Tuning a nanobody against a Streptomyces recombinase family protein

The target is a recombinase family protein from the Streptomyces violaceusniger group, and the sequence used here may be a single domain of it. The site spans the end of a helix, the loose N-terminal stretch and a patch near the C-terminus. The binder is a nanobody, numbered sequentially along its chain. Every structure and outcome here comes from computation, and nothing has been measured at the bench.

Target sequence: MTDDAPAFVFIYDREFADDAESSESRISACREYARLMGWEVAGQWVEPQGSGNRLNWRGMAAAMAHQGNGRKAICLVSGWDRISIDPQEWVALRRLVHRAGGMCWSVDTASSVS

Starting nanobody: QVQLVETGGGLVQPGGSLRLSCTASGFIVLLATNTWYRQAPGKQRELVAVIFPNTDKANYTDSVRGRFTISRDNTKNMVYLQMNSLKPEDTAVYYCNVPGNGSWGQGTQVTVSS

At the start, the binder's Tyr37, Leu47, Val50 and Phe52 lie against the helix carrying the target's Tyr33, Leu36 and Met37, while its Asn59 and Tyr60 make hydrogen bonds nearby. The CDR1 loop reaches the target's N-terminus, and CDR3 lies near the target's Trp105. Each trial mutates the best design so far, called the reference, and is compared with it.

Trial 1 changes phenylalanine 52 to methionine in CDR2, which is predicted to weaken binding. The ring rests against the target's Met37, and without it the binder has no reliable placement. Methionine is also hydrophobic, but its flexible chain may be a poor substitute for a flat, rigid surface. The starting design remains the reference.

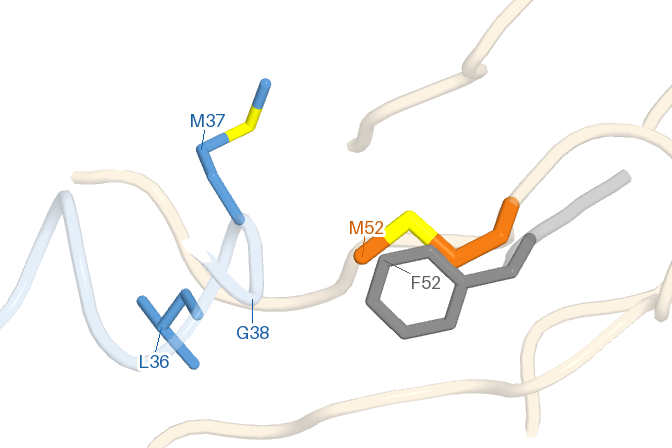
Phenylalanine 52 to methionine beside target Leu36, Met37 and Gly38, with the old side chain gray, the new one orange and target residues blue. Dashes in these pictures mark polar contacts in a single prediction; the discussion ignores those that don't recur across predictions.

Trial 2 combines phenylalanine 52 to glycine with glycine 100 to lysine in CDR3. Predicted binding weakens, and both are dropped. The ring covering target Met37 disappears, while a charge arrives where glycine only grazed target Trp105 and Ala110. Either could be costly, and no dependable pose emerges to tell them apart.

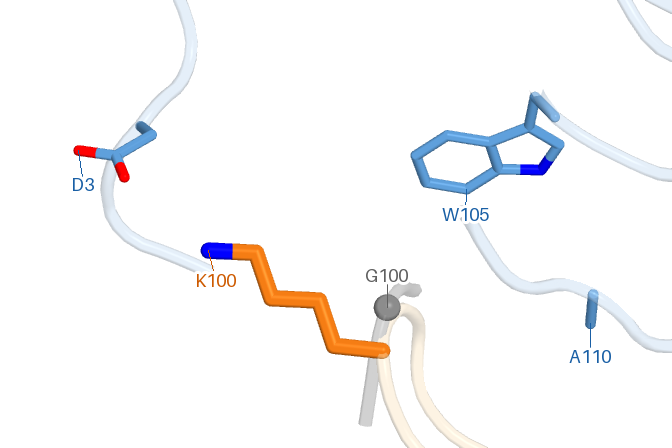
Glycine 100 to lysine near target Asp3, Trp105 and Ala110.

In trial 3, isoleucine 28 to proline in CDR1 and proline 99 to valine in CDR3 are together predicted to weaken binding. Ile28 hardly reaches target Met1, whereas Pro99 sits against target Met37 and Trp105. Adding or removing proline can reshape a loop, but the uncertain complex leaves the cause open. Neither is kept.

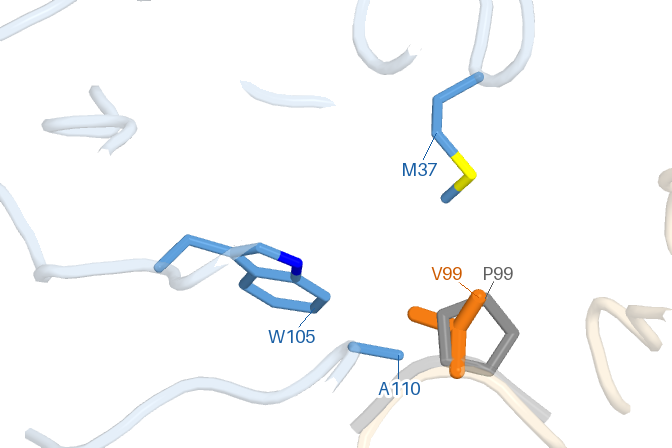
Proline 99 to valine near target Met37, Trp105 and Ala110.

Trial 4 changes alanine 32 to arginine and threonine 33 to arginine in CDR1. The pair is predicted to strengthen binding greatly. Previously, Ala32 brushed target Asp3 and Thr33 hydrogen-bonded to it. Now both arginines form salt bridges with target Asp4, and Arg33 also hydrogen-bonds to the backbone of target Met37. Long, positive side chains plausibly suit this acidic tail, though their shares of the gain cannot be separated. This design becomes the reference.

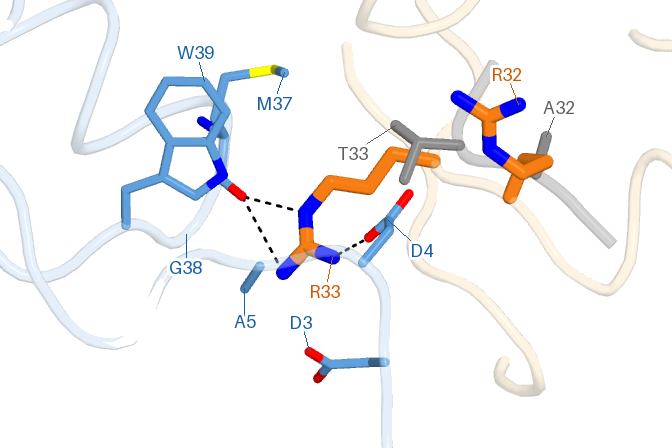
Alanine 32 to arginine and threonine 33 to arginine with target Asp3, Asp4, Ala5, Met37, Gly38 and Trp39.

Trial 5 tries asparagine 59 to arginine in CDR2, and predicted binding falls sharply. Asn59 hydrogen-bonds to the backbone of target Arg35 and Leu36 and nestles against Leu36. The variant has no trustworthy pose and is discarded. A short amide probably fits this helix end in a way that a long, charged chain cannot.

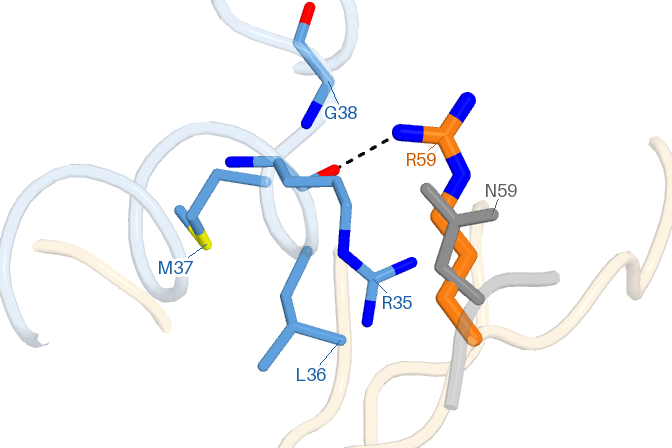
Asparagine 59 to arginine beside target Arg35, Leu36, Met37 and Gly38.

Trial 6 pairs valine 50 to threonine with phenylalanine 52 to tyrosine, which is predicted to weaken binding markedly. In the reference, Val50 touches target Leu36 and Met37, and Phe52 covers target Met37 and Gly38. Each mutation brings a hydroxyl to a largely nonpolar contact, where it may lack a partner. The binder's position becomes uncertain, and both are set aside.

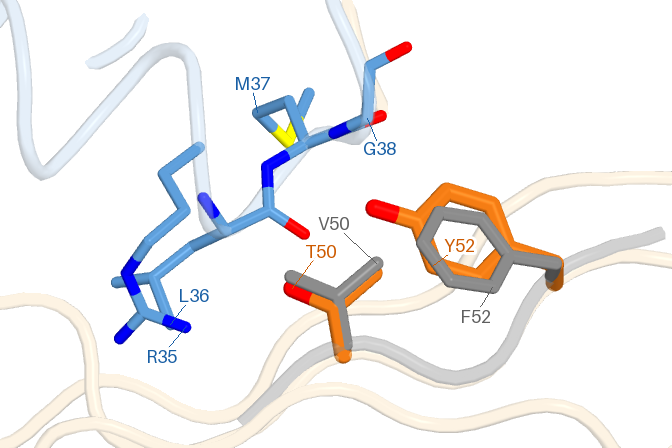
Valine 50 to threonine and phenylalanine 52 to tyrosine, overlaid on the earlier pose, with target Arg35, Leu36, Met37 and Gly38.

In trial 7, asparagine 59 to tyrosine is predicted to weaken binding severely. No convincing complex forms, so Asn59 stays. Tyrosine can hydrogen-bond, but its hydroxyl sits at the end of a bulky ring, probably too far out to replace the amide's bonds to the backbone of target Arg35 and Leu36.

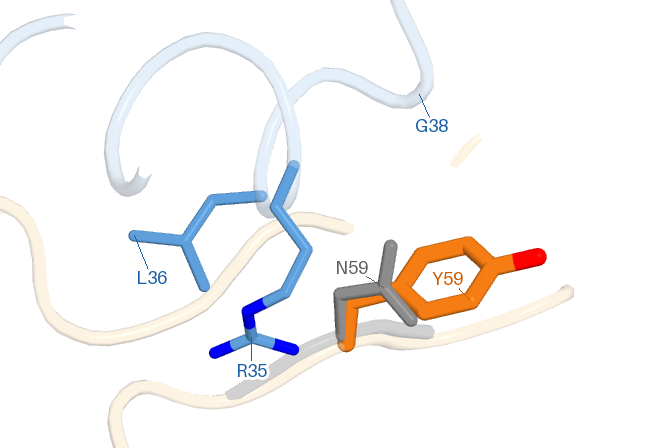
Asparagine 59 to tyrosine, overlaid on the earlier pose, with target Arg35, Leu36 and Gly38.

Trial 8 makes asparagine 59 to leucine and proline 99 to alanine. Binding is predicted to be much weaker, and neither is retained. Leucine is close to asparagine in size, but its side chain cannot hydrogen-bond to the target helix. Alanine offers less surface than proline to target Met37 and Trp105. The pose is unresolved, and either mutation could contribute.

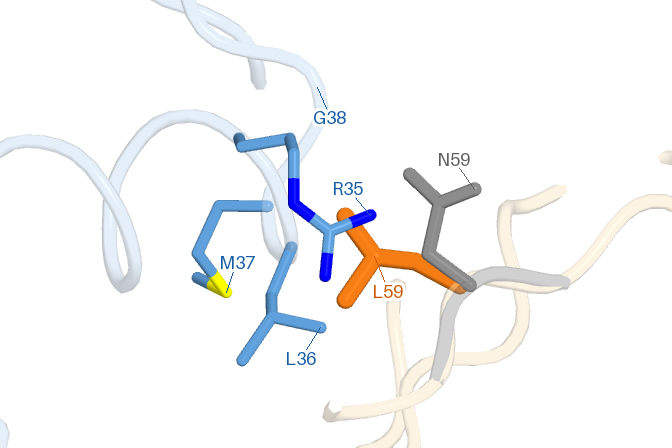
Asparagine 59 to leucine, overlaid on the earlier pose, with target Arg35, Leu36, Met37 and Gly38.

Trial 9 changes glycine 100 to tyrosine, which is predicted to strengthen binding. Glycine only skimmed target Trp105. Tyrosine lies against target Asp4, Met103 and Trp105 and hydrogen-bonds to the Asp4 backbone. Its ring seems to fill unused space between the tail and the strand, outweighing the contact that binder Pro99 loses with Trp105. Tyr100 joins the arginines in the new reference.

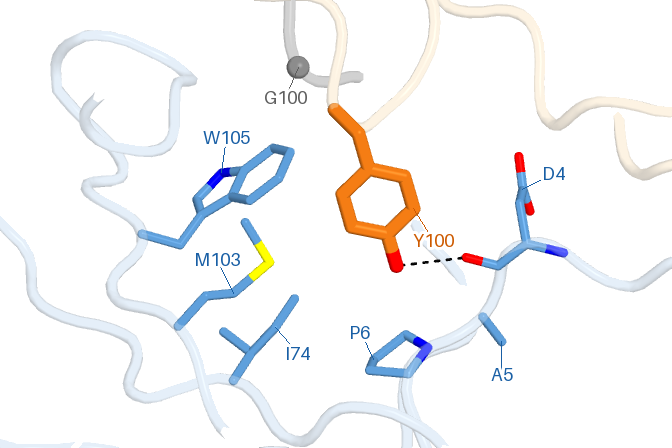
Glycine 100 to tyrosine among target Asp4, Ala5, Pro6, Ile74, Met103 and Trp105.

Trial 10 combines proline 53 to leucine in CDR2 with tyrosine 100 to leucine, and predicted binding drops steeply. Pro53 makes only glancing contact with target Asp3 and Asp4, but may shape its loop. Leucine at 100 lacks the ring that meets target Trp105 and the hydroxyl available for hydrogen bonding. The complex cannot be placed reliably, and the reference stands.

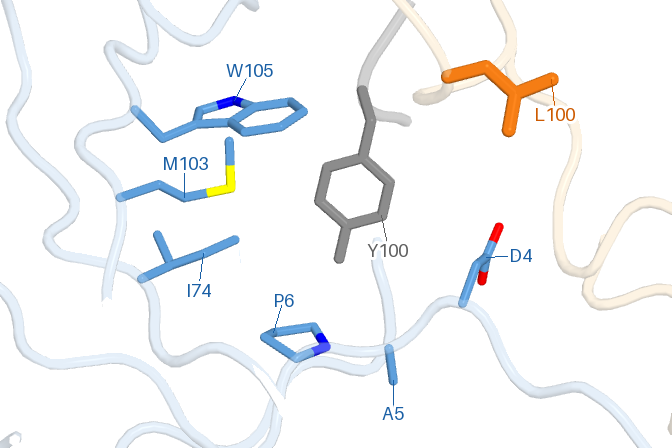
Tyrosine 100 to leucine, overlaid on the earlier pose, with target Asp4, Ala5, Pro6, Ile74, Met103 and Trp105.

In trial 11, arginine 32 to tyrosine and tyrosine 100 to glycine are predicted to weaken binding. Position 32 trades its salt bridge with target Asp4 for contacts with target Met1, Thr2 and Asp3, including a hydrogen bond to the Met1 backbone. Gly100 makes only faint contacts, though binder Pro99 regains target Trp105. Binder Arg33 gains a backbone hydrogen bond to Asp3 but loses its hold on Asp4. The new contacts apparently fail to make up for the old, so both mutations are dropped.

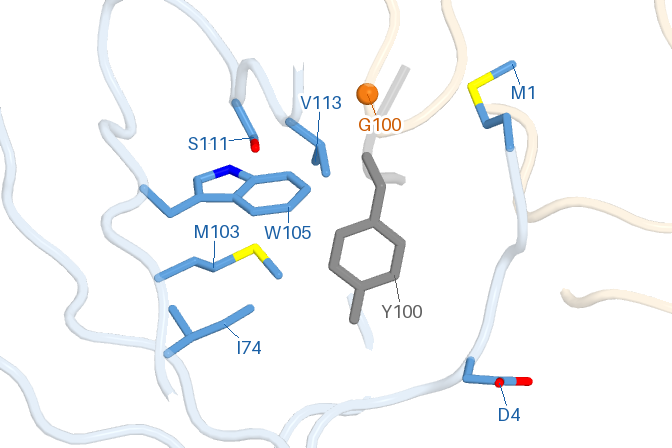
Tyrosine 100 to glycine with target Met1, Asp4, Ile74, Met103, Trp105, Ser111 and Val113.

Trial 12 makes phenylalanine 52 to methionine and tyrosine 100 to valine. The prediction is for far weaker binding. Met52 keeps contact with target Met37 but not Gly38, and Val100 scarcely reaches target Trp105. Binder Arg32 also loses its salt bridge, and binder Tyr37 its packing against target Tyr33. Removing both rings seems to loosen the wider interface, and the reference is unchanged.

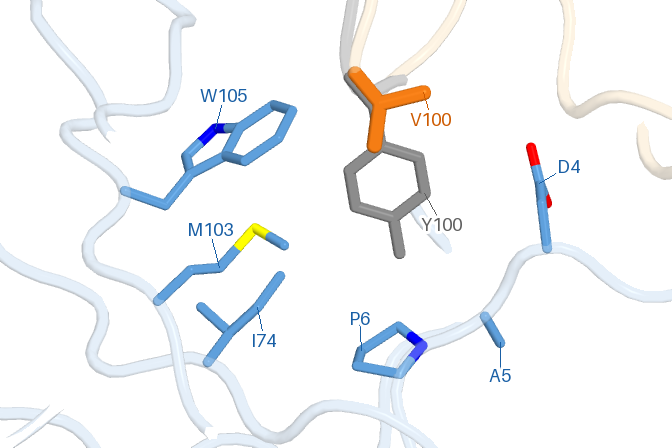
Tyrosine 100 to valine with target Asp4, Ala5, Pro6, Ile74, Met103 and Trp105.

Trial 13 changes threonine 35 to glycine in CDR1, which is predicted to weaken binding greatly. Thr35 touches target Met37, while glycine makes no lasting contact. Binder Val50 also loses Met37, and binder Arg33 loses target Ala5. This small side chain may support the fit of its neighbours around the methionine, and it stays in place.

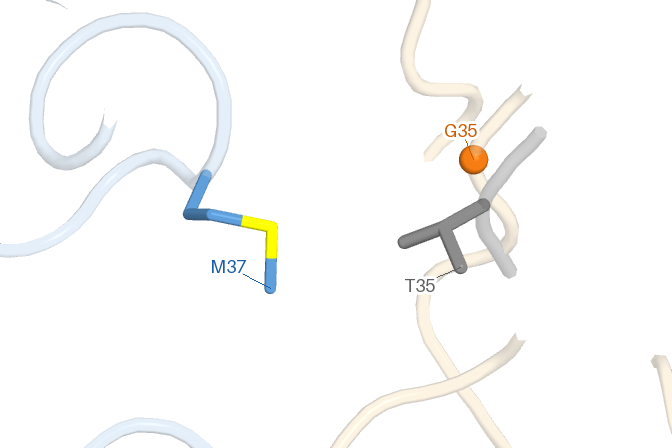
Threonine 35 to glycine beside target Met37.

Trial 14 pairs asparagine 54 to glycine in CDR2 with tyrosine 100 to glycine. Predicted binding suffers badly, and neither is adopted. Position 54 gives up a marginal contact with target Thr2, and Gly100 merely brushes target Trp105 and Ser112. As in trial 11, binder Arg33 lets go of target Asp4, suggesting that Tyr100 helps steady the tail. The contacts do not clearly explain why this loss is larger.

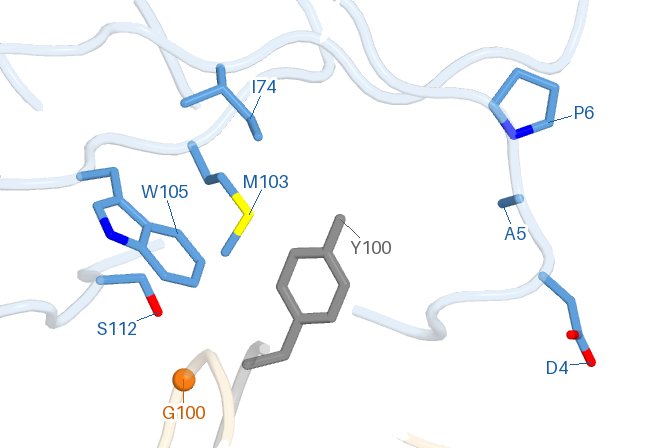
Tyrosine 100 to glycine with target Asp4, Ala5, Pro6, Ile74, Met103, Trp105 and Ser112.

In trial 15, proline 53 to asparagine and tyrosine 100 to tryptophan are predicted to weaken binding substantially. Asn53 reaches target Met1 and hydrogen-bonds to the Thr2 backbone. Trp100 keeps the bond to the target Asp4 backbone and adds contacts with target Trp39 and Ile74, while binder Pro99 picks up Asp4. However, binder Arg33 loses its packing against target Asp4 and Ala5, and binder Tyr37 its packing against target Tyr33. New local contacts may come at the expense of the overall fit. Both mutations are rejected.

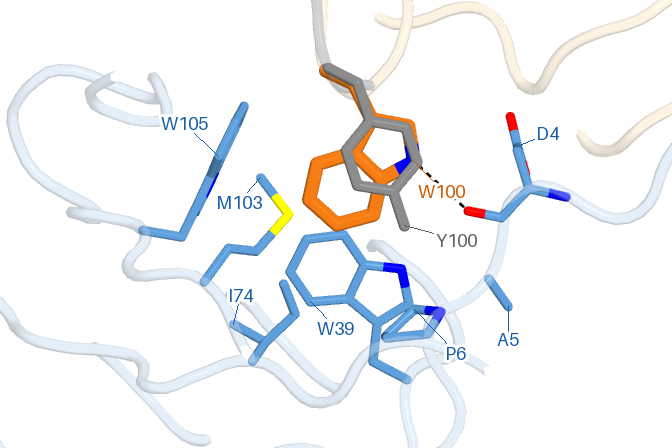
Tyrosine 100 to tryptophan among target Asp4, Ala5, Pro6, Trp39, Ile74, Met103 and Trp105.

Trial 16 combines leucine 31 to aspartate in CDR1 with proline 99 to valine, and the pair is predicted to strengthen binding. Position 31 only grazes target Thr2, before and after. Val99 keeps proline's contact with target Met37 and adds Asp4, while binder Tyr100 exchanges target Met103 for Trp39. Binder Arg32 loses its salt bridge, and binder Arg33 its contact with target Ala5. CDR3 may be settling into a better fit, but neither mutation is isolated, and Val99 was also part of the weaker prediction in trial 3, in a different background. Both enter the reference.

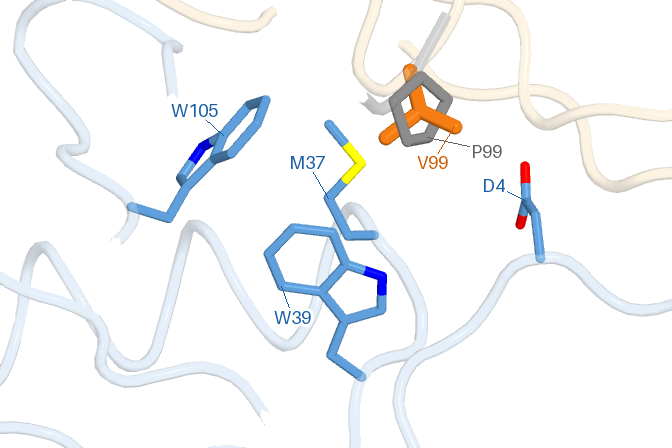
Proline 99 to valine with target Asp4, Met37, Trp39 and Trp105.

Trial 17 makes arginine 32 to leucine and phenylalanine 52 to asparagine. Much weaker binding is predicted, with no credible pose, so both are discarded. Arg32 by now only skims target Asp4, whereas Phe52 still covers target Met37 and Gly38. Swapping that ring for a small polar group is the likelier cause, though losing a positive charge near the acidic tail may also matter.

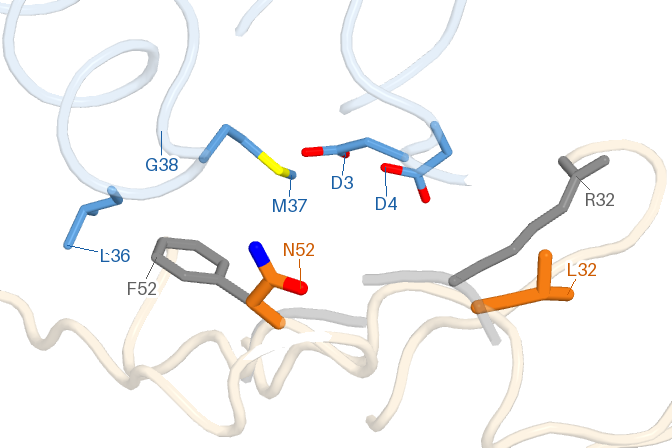
Arginine 32 to leucine and phenylalanine 52 to asparagine, overlaid on the earlier pose, with target Asp3, Asp4, Leu36, Met37 and Gly38.

In trial 18, threonine 35 to phenylalanine is predicted to weaken binding sharply. The ring still touches target Met37, and binder Val99 and Tyr100 gain target Trp105 and Met103 respectively. But binder Val50 and Thr61 lose target Leu36, and binder Tyr60 loses its backbone hydrogen bond to target Arg35. The extra bulk probably pushes the binder away from the helix. Taken with the glycine result, this suggests a position with a narrow size tolerance, and Thr35 remains.

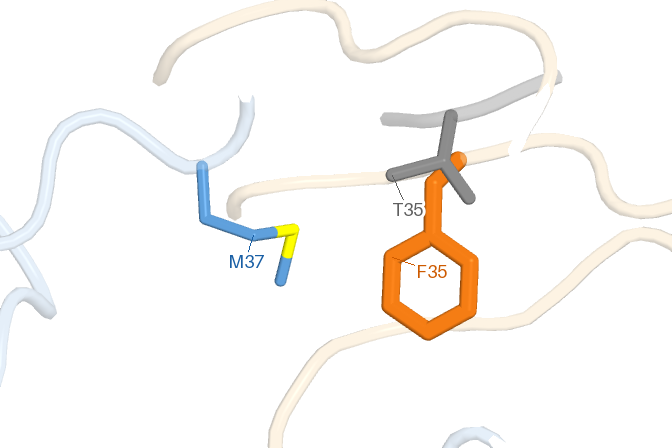
Threonine 35 to phenylalanine beside target Met37.

Trial 19 pairs arginine 33 to phenylalanine with proline 53 to tyrosine, and predicted binding declines heavily. In the reference, Arg33 forms salt bridges with target Asp3 and Asp4 and hydrogen-bonds to the target Met37 backbone, none of which a phenyl ring can do. Tyrosine adds bulk where Pro53 hardly met those aspartates. The binder has no settled placement, the two effects cannot be separated, and neither mutation is kept.

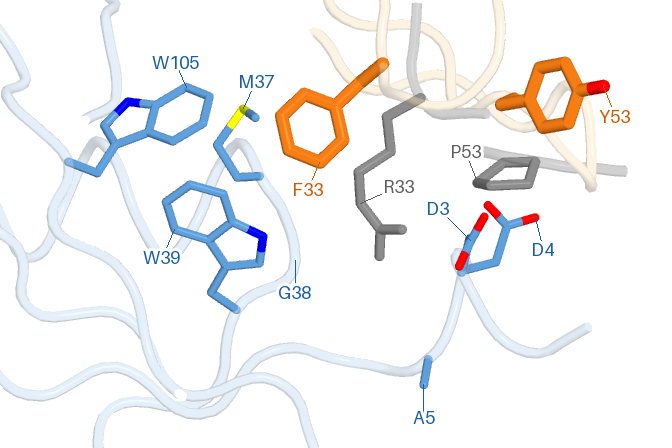
Arginine 33 to phenylalanine and proline 53 to tyrosine with target Asp3, Asp4, Ala5, Met37, Gly38, Trp39 and Trp105.

The best design overall comes from trial 16 and differs from the start by Asp31, Arg32, Arg33, Val99 and Tyr100. It is predicted to bind far more strongly than the starting nanobody, with a confidently modelled interface.

Final nanobody: QVQLVETGGGLVQPGGSLRLSCTASGFIVLDRRNTWYRQAPGKQRELVAVIFPNTDKANYTDSVRGRFTISRDNTKNMVYLQMNSLKPEDTAVYYCNVVYNGSWGQGTQVTVSS

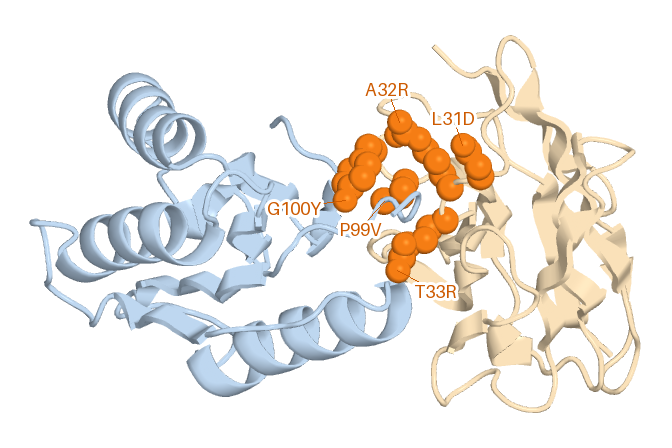
The whole final complex, with the target pale blue, the binder pale orange and side chains that differ from the start as orange spheres.

Against this target, the predictions favor a close, mostly nonpolar fit around the target's Leu36 and Met37. The binder supplies it with Leu47, Val50, the ring of Phe52 and a modestly sized Thr35. At the same helix, the short amide of binder Asn59 and the backbone of binder Tyr60 provide hydrogen bonds, as does binder Tyr37 to target Tyr33.

The target's Asp3 and Asp4 favor positive charge in CDR1, with Arg33 linking the tail to the helix in the final model. In CDR3, the favored residues are a tyrosine at 100, which meets target Asp4, Trp39 and Trp105, and a compact nonpolar residue at 99.

The predictions argue against replacing Asn59 or Phe52, and against stripping or greatly enlarging the side chain at binder position 35. Replacements of Pro53, Arg33 and Tyr100 also fare poorly, although these are seen only in pairs of mutations. Above all, the models disfavor new contacts that cost the binder its hold on the target's helix or on Asp4.